Student: What is the target, and where is the site?

Tutor: It is chorismate mutase from Anoxynatronum, an enzyme of aromatic amino acid synthesis. The site is a mostly helical surface mixing acidic, polar and hydrophobic side chains.

Student: Here is the target sequence: MNLMSLRGAITVEEDQAEFIDMAMMELMNTLIQQNQLNEDQVVNLIVSATSDLVSRYPSVVVREQLGWNDTAILNVEEKVVIGQLPRCIRVLLTIQTPLTKSELVHVYLREAVKLRPDWQ

And here is the starting minibinder: QRAIQFYKAVRTNGNDEAAKKAAEEFEKLAEEAKAAGKKVFLLPFNIIAKDGERILYFSLTIR

A model of the two together, with the target as the first chain:
Amino acid sequence: MNLMSLRGAITVEEDQAEFIDMAMMELMNTLIQQNQLNEDQVVNLIVSATSDLVSRYPSVVVREQLGWNDTAILNVEEKVVIGQLPRCIRVLLTIQTPLTKSELVHVYLREAVKLRPDWQ
Amino acid sequence: QRAIQFYKAVRTNGNDEAAKKAAEEFEKLAEEAKAAGKKVFLLPFNIIAKDGERILYFSLTIR
Repeated sequence: MNLMSLRGAITVEEDQAEFIDMAMMELMNTLIQQNQLNEDQVVNLIVSATSDLVSRYPSVVVREQLGWNDTAILNVEEKVVIGQLPRCIRVLLTIQTPLTKSELVHVYLREAVKLRPDWQ
Repeated sequence: QRAIQFYKAVRTNGNDEAAKKAAEEFEKLAEEAKAAGKKVFLLPFNIIAKDGERILYFSLTIR
């Protein structure tokens, strides 16, 4: 078992609770399936959102629909920077996994594909 | 290479035909991409809306 960081990001079409929930669920389910995650592997989850997403904590669906009731979760606001990607949710998971760094699958969806390290 | 992404939310309020049609559309897109030698990831899941309505969501990534 290795202690690893797993990253992801997705954008939201509009600042509405339902759109935030759908985007967050897509991001989390993709990370879970691509990395074979179970909640007991997750040390903590940090969730950021840009300041234009105010209708909903993205973490709500992690509790209510994924049922991750034992995971430490922190919601934070993404720093405002000129030219930043708008309506963007990012996640950072600290996990224990048998996977190596090269086997981890970081996930960037919708407009957040622009944030991938190998983008260009 | 950039990934191409499609996604769709389908409200299933007693109408399974819309859900079946969306599933068939996404499966067909996935099969066409596979035949063209691309990698595909199709992820369907449900979300429960505030009124208890089940929303079926499809996400398809092609790369």

Tutor: That binder has no reliably predicted pose. All structures and changes in binding here come from computation, not measurement. Each mutant is built on and compared with the best design so far, the template, and its mutations are kept only if it does better.

Student: What do Y7K, F41E and N46T do together?

Tutor: They are predicted to be harmful. Position 7 lies in the binder's first strand, and 41 and 46 in its second. Neither design docks convincingly, so contacts cannot explain the difference.

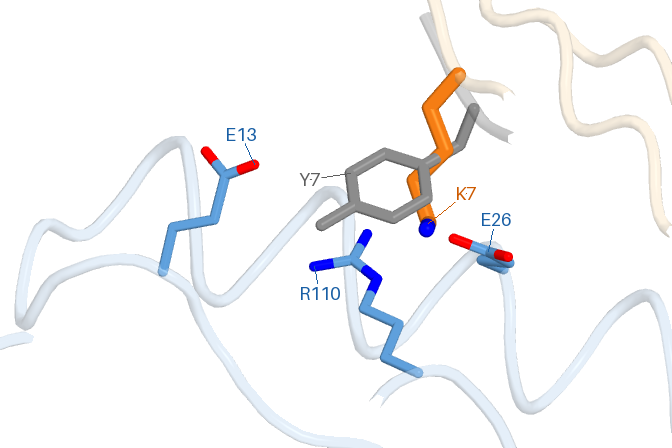
Y7K with target Glu13, Glu26 and Arg110; close-ups show old side chains in gray, new ones in orange and target residues in blue. Only one of the repeated predictions is pictured each time, with dashes for its possible hydrogen bonds; the text counts only contacts that most of the models share.

Student: What about I47L, I48N and A49L, in the second strand?

Tutor: Predicted affinity increases, and this becomes the template. A defined pose appears, with Leu47 against target Asp21 and Gln65, and a backbone hydrogen bond between Asn48 and Gln65. Leu49 makes no lasting contact. The strand may now fit the helices better, but the credit belongs to the set.

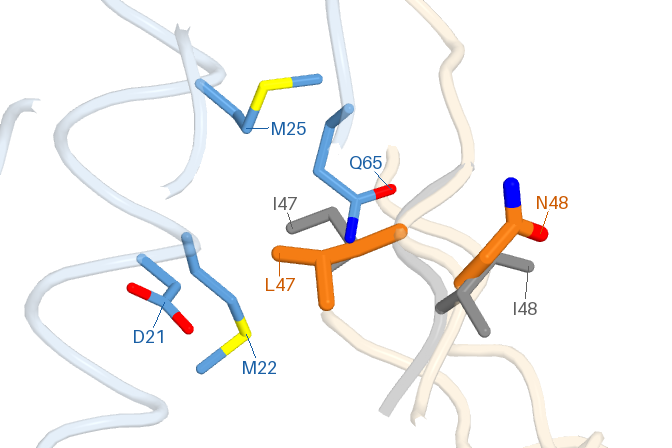
I47L and I48N with target Asp21, Met22, Met25 and Gln65.

Student: And R11Q, F45I and N48H?

Tutor: The modelled interface deteriorates, and the pose becomes uncertain. In the template, first-strand Arg11 forms a salt bridge with target Glu18, Phe45 lies on Met25, Glu26 and Asn29, and Asn48 bonds to Gln65. Losing the charge, losing the ring or changing the shape at 48 could each matter.

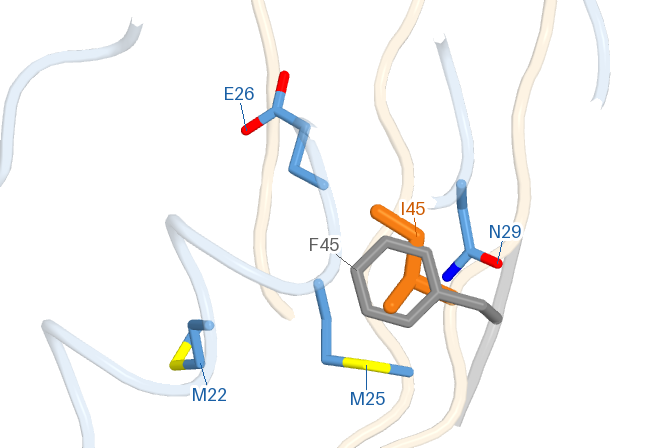
F45I with target Met22, Met25, Glu26 and Asn29.

Student: How do Q1R, L43D and S59K fare?

Tutor: They are predicted to destabilize the complex greatly, leaving no dependable pose. Binder Gln1, in a loop, has no steady partner, while third-strand Ser59 touches and hydrogen-bonds to target Glu26. Second-strand Leu43 rests on Asn29, Thr30 and Gln33, and burying a charged aspartate there could be costly.

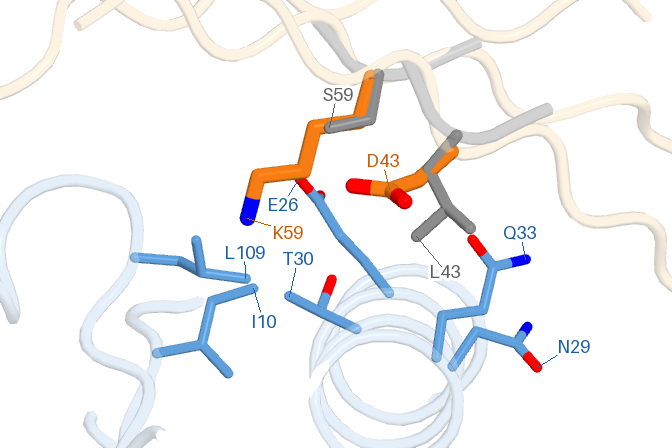
L43D and S59K laid onto the template's pose, with target Ile10, Glu26, Asn29, Thr30, Gln33 and Leu109.

Student: What does S59K do alone?

Tutor: It is predicted to stabilize the complex and is carried forward. Lysine replaces serine's hydrogen bond to target Glu26 with a salt bridge, plausibly a better match for a carboxylate. Binder Leu42 gains a backbone hydrogen bond to Gln33, Phe45 reaches Met22, and Asn48 bonds further to Gln65. Meanwhile binder Gln5 lets go of the Arg110 backbone, and Tyr7 of Glu13 and Arg110. The previous mutant's loss therefore probably comes from L43D or Q1R.

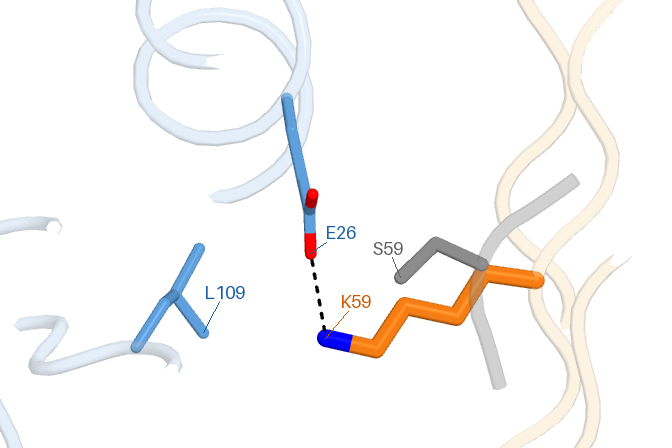
S59K with target Glu26 and Leu109.

Student: What happens with L42N, F45Y and L49Y?

Tutor: Predicted affinity decreases sharply, and docking is no longer clear. In the template, Leu42 has its backbone bond to target Gln33, Leu49 only grazes Glu18, and Phe45 covers Met22, Met25, Glu26 and Asn29. A tyrosine hydroxyl may fit poorly in that partly greasy patch, but the other mutations could equally disturb the strand.

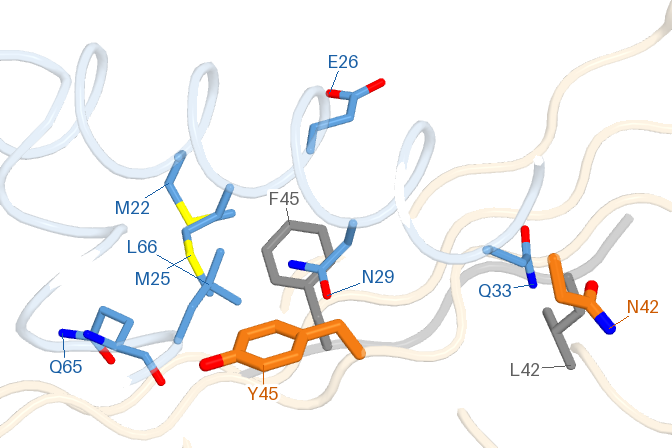
F45Y and L42N laid onto the template's pose, with target Met22, Met25, Glu26, Asn29, Gln33, Gln65 and Leu66.

Student: And K50D, further along that strand?

Tutor: It is predicted to be harmful. Lys50 has no steady target contact, whereas Asp50 forms a salt bridge with target Arg56, and binder Leu49 settles against Glu18. Those gains do not explain the loss. Perhaps a more negative binder suits this acidic surface less well.

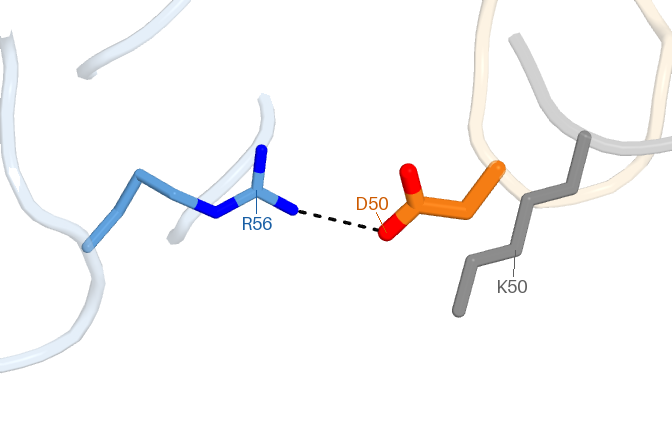
K50D with target Arg56.

Student: What is the effect of F41Q?

Tutor: The modelled interface deteriorates. Phe41 leans on target Gln34, and glutamine trades that packing for a hydrogen bond to the same residue. The ring's broad surface seems worth more than a polar bond that must compete with water.

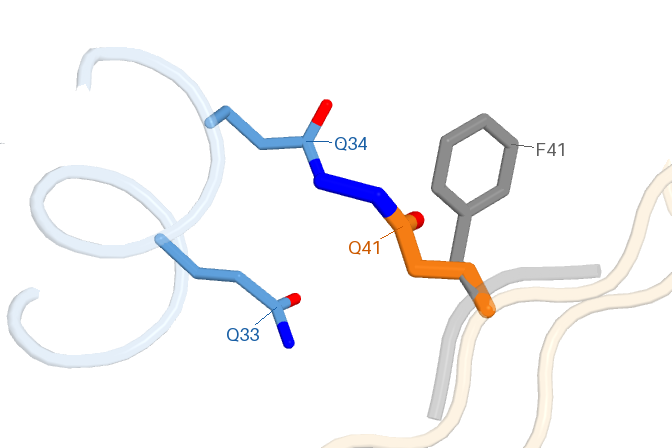
F41Q with target Gln33 and Gln34.

Student: What about F6L, in the first strand?

Tutor: Predicted affinity decreases. Neither side chain keeps any contact with the target, so the interface offers no explanation. The larger phenylalanine may support the binder's own fold.

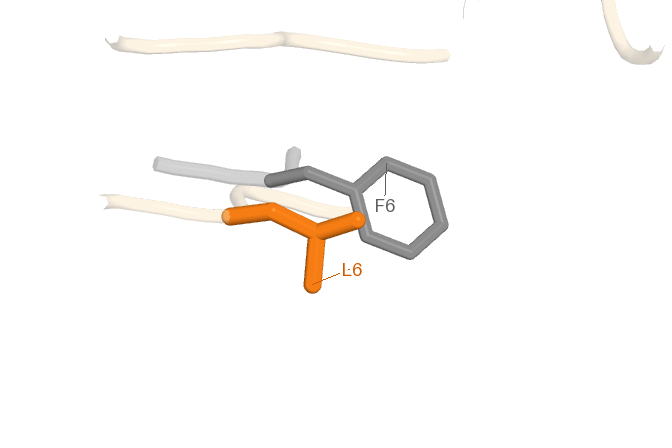
F6L, with no target residue near enough to draw.

Student: How about F45L, N46Q and N48K?

Tutor: Together they are predicted to destabilize the complex. Leu45 keeps target Met22, Met25 and Glu26 but misses Asn29. Gln46, like the asparagine, just brushes Met25 and Gln65. Lys48 retains only the backbone bond to Gln65, and binder Phe41 takes over Thr30 and Gln33 from Leu43. Reduced coverage at 45 and reduced hydrogen bonding at 48 are both plausible causes.

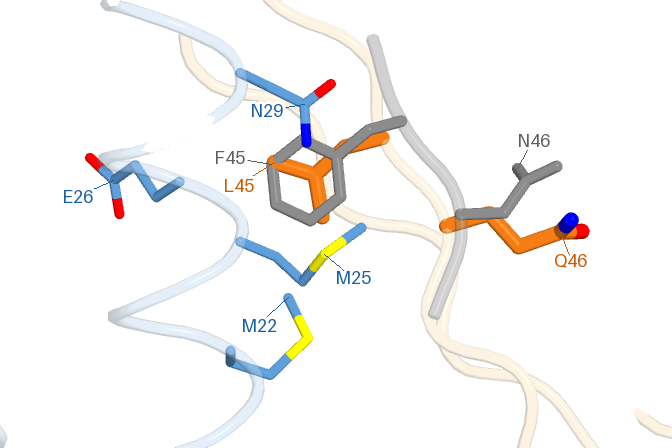
F45L and N46Q with target Met22, Met25, Glu26 and Asn29.

Student: What does L43I do?

Tutor: It is predicted to be very harmful, and no reliable pose remains. Leu43 fits against target Asn29, Thr30 and Gln33. Isoleucine is just as large and hydrophobic but branches nearer the backbone, which suggests that this spot demands a particular shape.

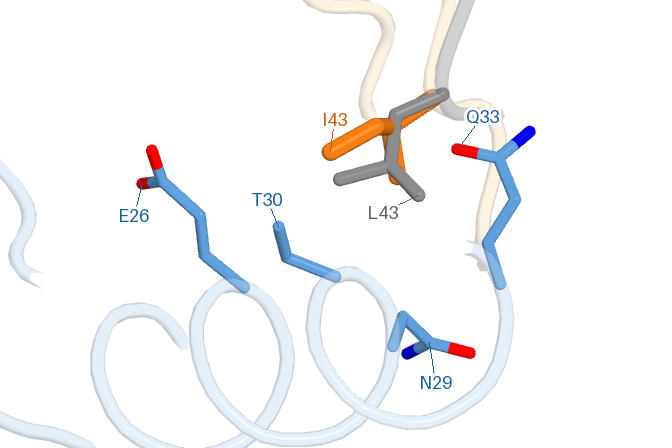
L43I with target Glu26, Asn29, Thr30 and Gln33.

Student: And L43Y, F45L and L47Y?

Tutor: The modelled interface deteriorates severely, with no settled placement. Tyrosines replace Leu43, at target Asn29, Thr30 and Gln33, and Leu47, at Asp21, Met22 and Gln65. Leu45 shrinks the side chain over the methionines, but an earlier mutant still docks with it, so crowding by the tyrosines is the likelier cause.

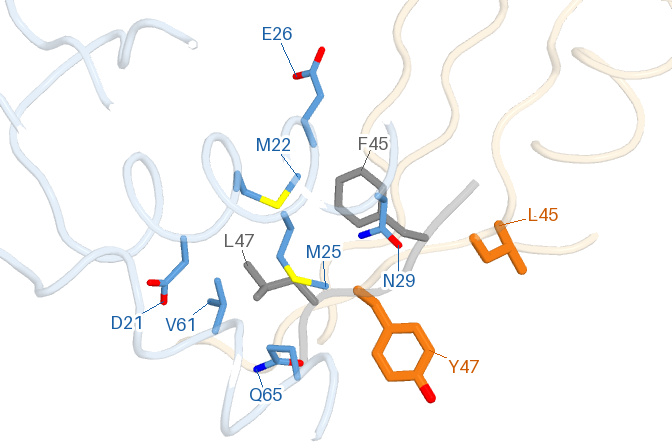
L47Y and F45L laid onto the template's pose, with target Asp21, Met22, Met25, Glu26, Asn29, Val61 and Gln65.

Student: What comes of F41N, L43S and N48S?

Tutor: Predicted affinity decreases steeply, and the pose dissolves. Small polar residues replace Phe41 on target Gln34 and Leu43 beside Thr30, probably stripping packing surface from that end of the strand. Serine may also be too short to copy Asn48's bonding to Gln65. Their separate costs are unknown.

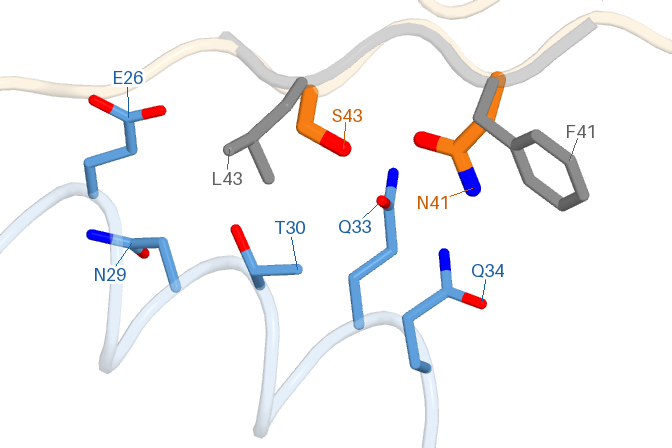
L43S and F41N laid onto the template's pose, with target Glu26, Asn29, Thr30, Gln33 and Gln34.

Student: What about L49I?

Tutor: It is predicted to destabilize the complex. Leucine's faint touch on target Glu18 disappears, while binder Phe41 gains packing on Thr30 and Gln33. These shifts do not clearly account for the result.

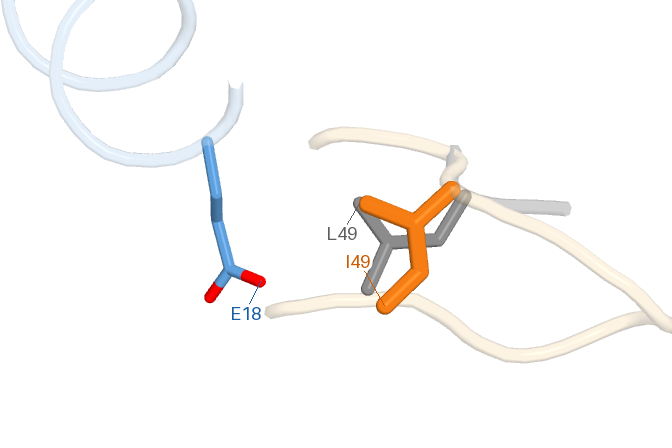
L49I with target Glu18.

Student: How do F41Y, L47F and Y57M turn out?

Tutor: They are predicted to be highly harmful, and the binder's position becomes uncertain. Third-strand Tyr57 lies on target Met22 and Glu26 and hydrogen-bonds to Glu26, which methionine cannot imitate. Phe47 may be too bulky beside Asp21, Met22 and Gln65, and Tyr41 adds a hydroxyl to the ring that meets Gln34. Any of these could contribute.

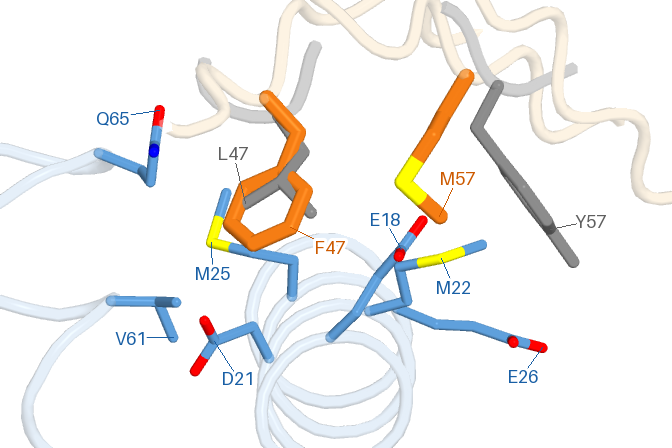
L47F and Y57M with target Glu18, Asp21, Met22, Met25, Glu26, Val61 and Gln65.

Student: And N46T by itself?

Tutor: The modelled interface improves, so Thr46 joins the template. Both residues only skim target Met25 and Gln65, so contacts do not show why. Threonine favors strands more than asparagine does and may steady the segment bearing Phe45 and Leu47. The first mutant also contains it, but with other mutations and on a different template.

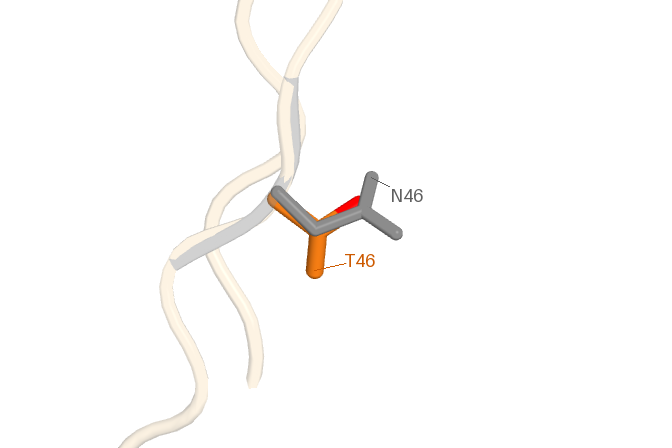
N46T, with no target residue near enough to draw.

Student: What do Y7K, P44Q and E53D do?

Tutor: Predicted affinity increases, and all three are kept. They lie in the first, second and third strands respectively, and none touches the target steadily before or after. Replacing proline might regularize the second strand, and lysine might suit the acidic site from a distance, but neither idea is tested alone.

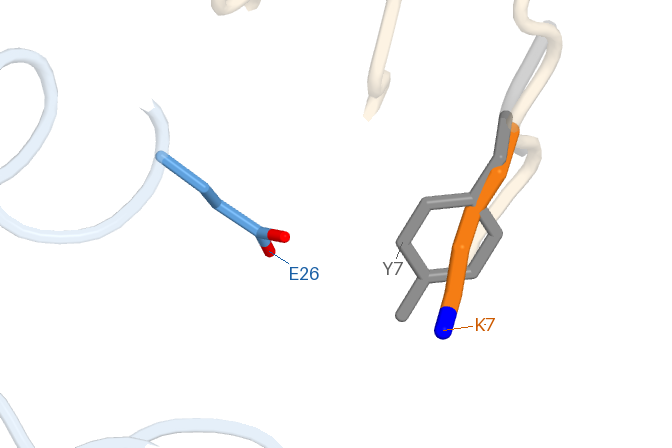
Y7K with target Glu26.

Student: What about I55Y, in the third strand?

Tutor: It is predicted to be harmful. Ile55 sits against target Glu18 and Met22, and tyrosine keeps that packing while adding a hydrogen bond to Glu18. The contacts leave the loss unexplained, though the compact isoleucine may simply fit better.

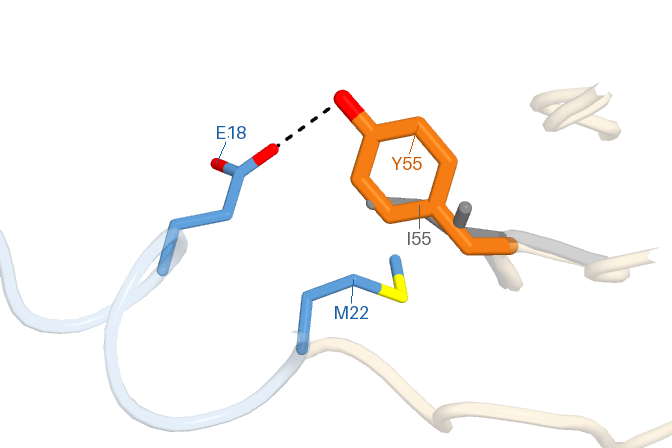
I55Y with target Glu18 and Met22.

Student: Which design is best overall?

Tutor: The template carrying Y7K, P44Q, N46T, I47L, I48N, A49L, E53D and S59K. It has a confidently modelled interface and is predicted to bind far better than the start.

Its sequence is: QRAIQFKKAVRTNGNDEAAKKAAEEFEKLAEEAKAAGKKVFLLQFTLNLKDGDRILYFKLTIR

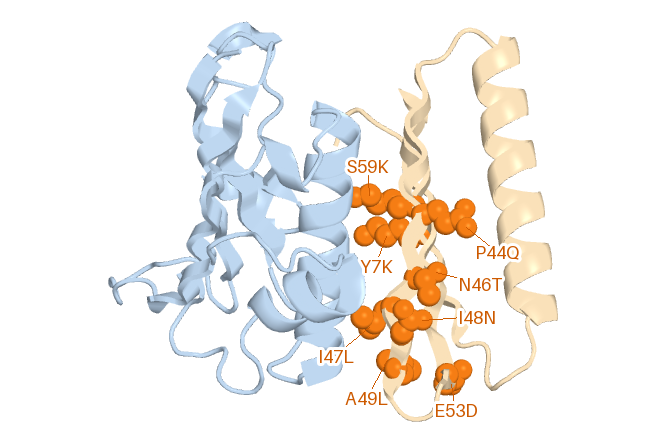
The final complex, with the target pale blue, the binder pale orange and side chains that differ from the start as orange spheres.

Student: So what does this target want from a binder?

Tutor: The predictions favor a strand laying well-fitted hydrophobic side chains along the target's helices. In the final model, Phe41 covers target Thr30, Gln33 and Gln34, Leu43 meets Glu26 and Asn29, Phe45 spans Met22, Met25, Glu26 and Asn29, and Leu47 rests on Asp21, Met22 and Gln65. From the third strand, Ile55 and Tyr57 add packing on Met22.

Polar contacts surround this core. Binder Arg11 pairs with target Glu18, Lys59 pairs with Glu26, and Tyr57 hydrogen-bonds to Glu26, so the acids appear to suit positive partners and donors. Binder Leu42 makes a backbone bond to Gln33, and Asn48 bonds to Gln65. Threonine is favored at 46, and phenylalanine at 6, despite little or no contact.

The predictions argue against isoleucine at 43 or 49, glutamine at 41, aspartate at 50 and tyrosine at 55. Polar residues at 43, rings at 47 and replacements for Phe45 also look unpromising, though they appear only in combinations. An added hydrogen bond or salt bridge does not guarantee a predicted gain, so preserve the fit of the packing residues first.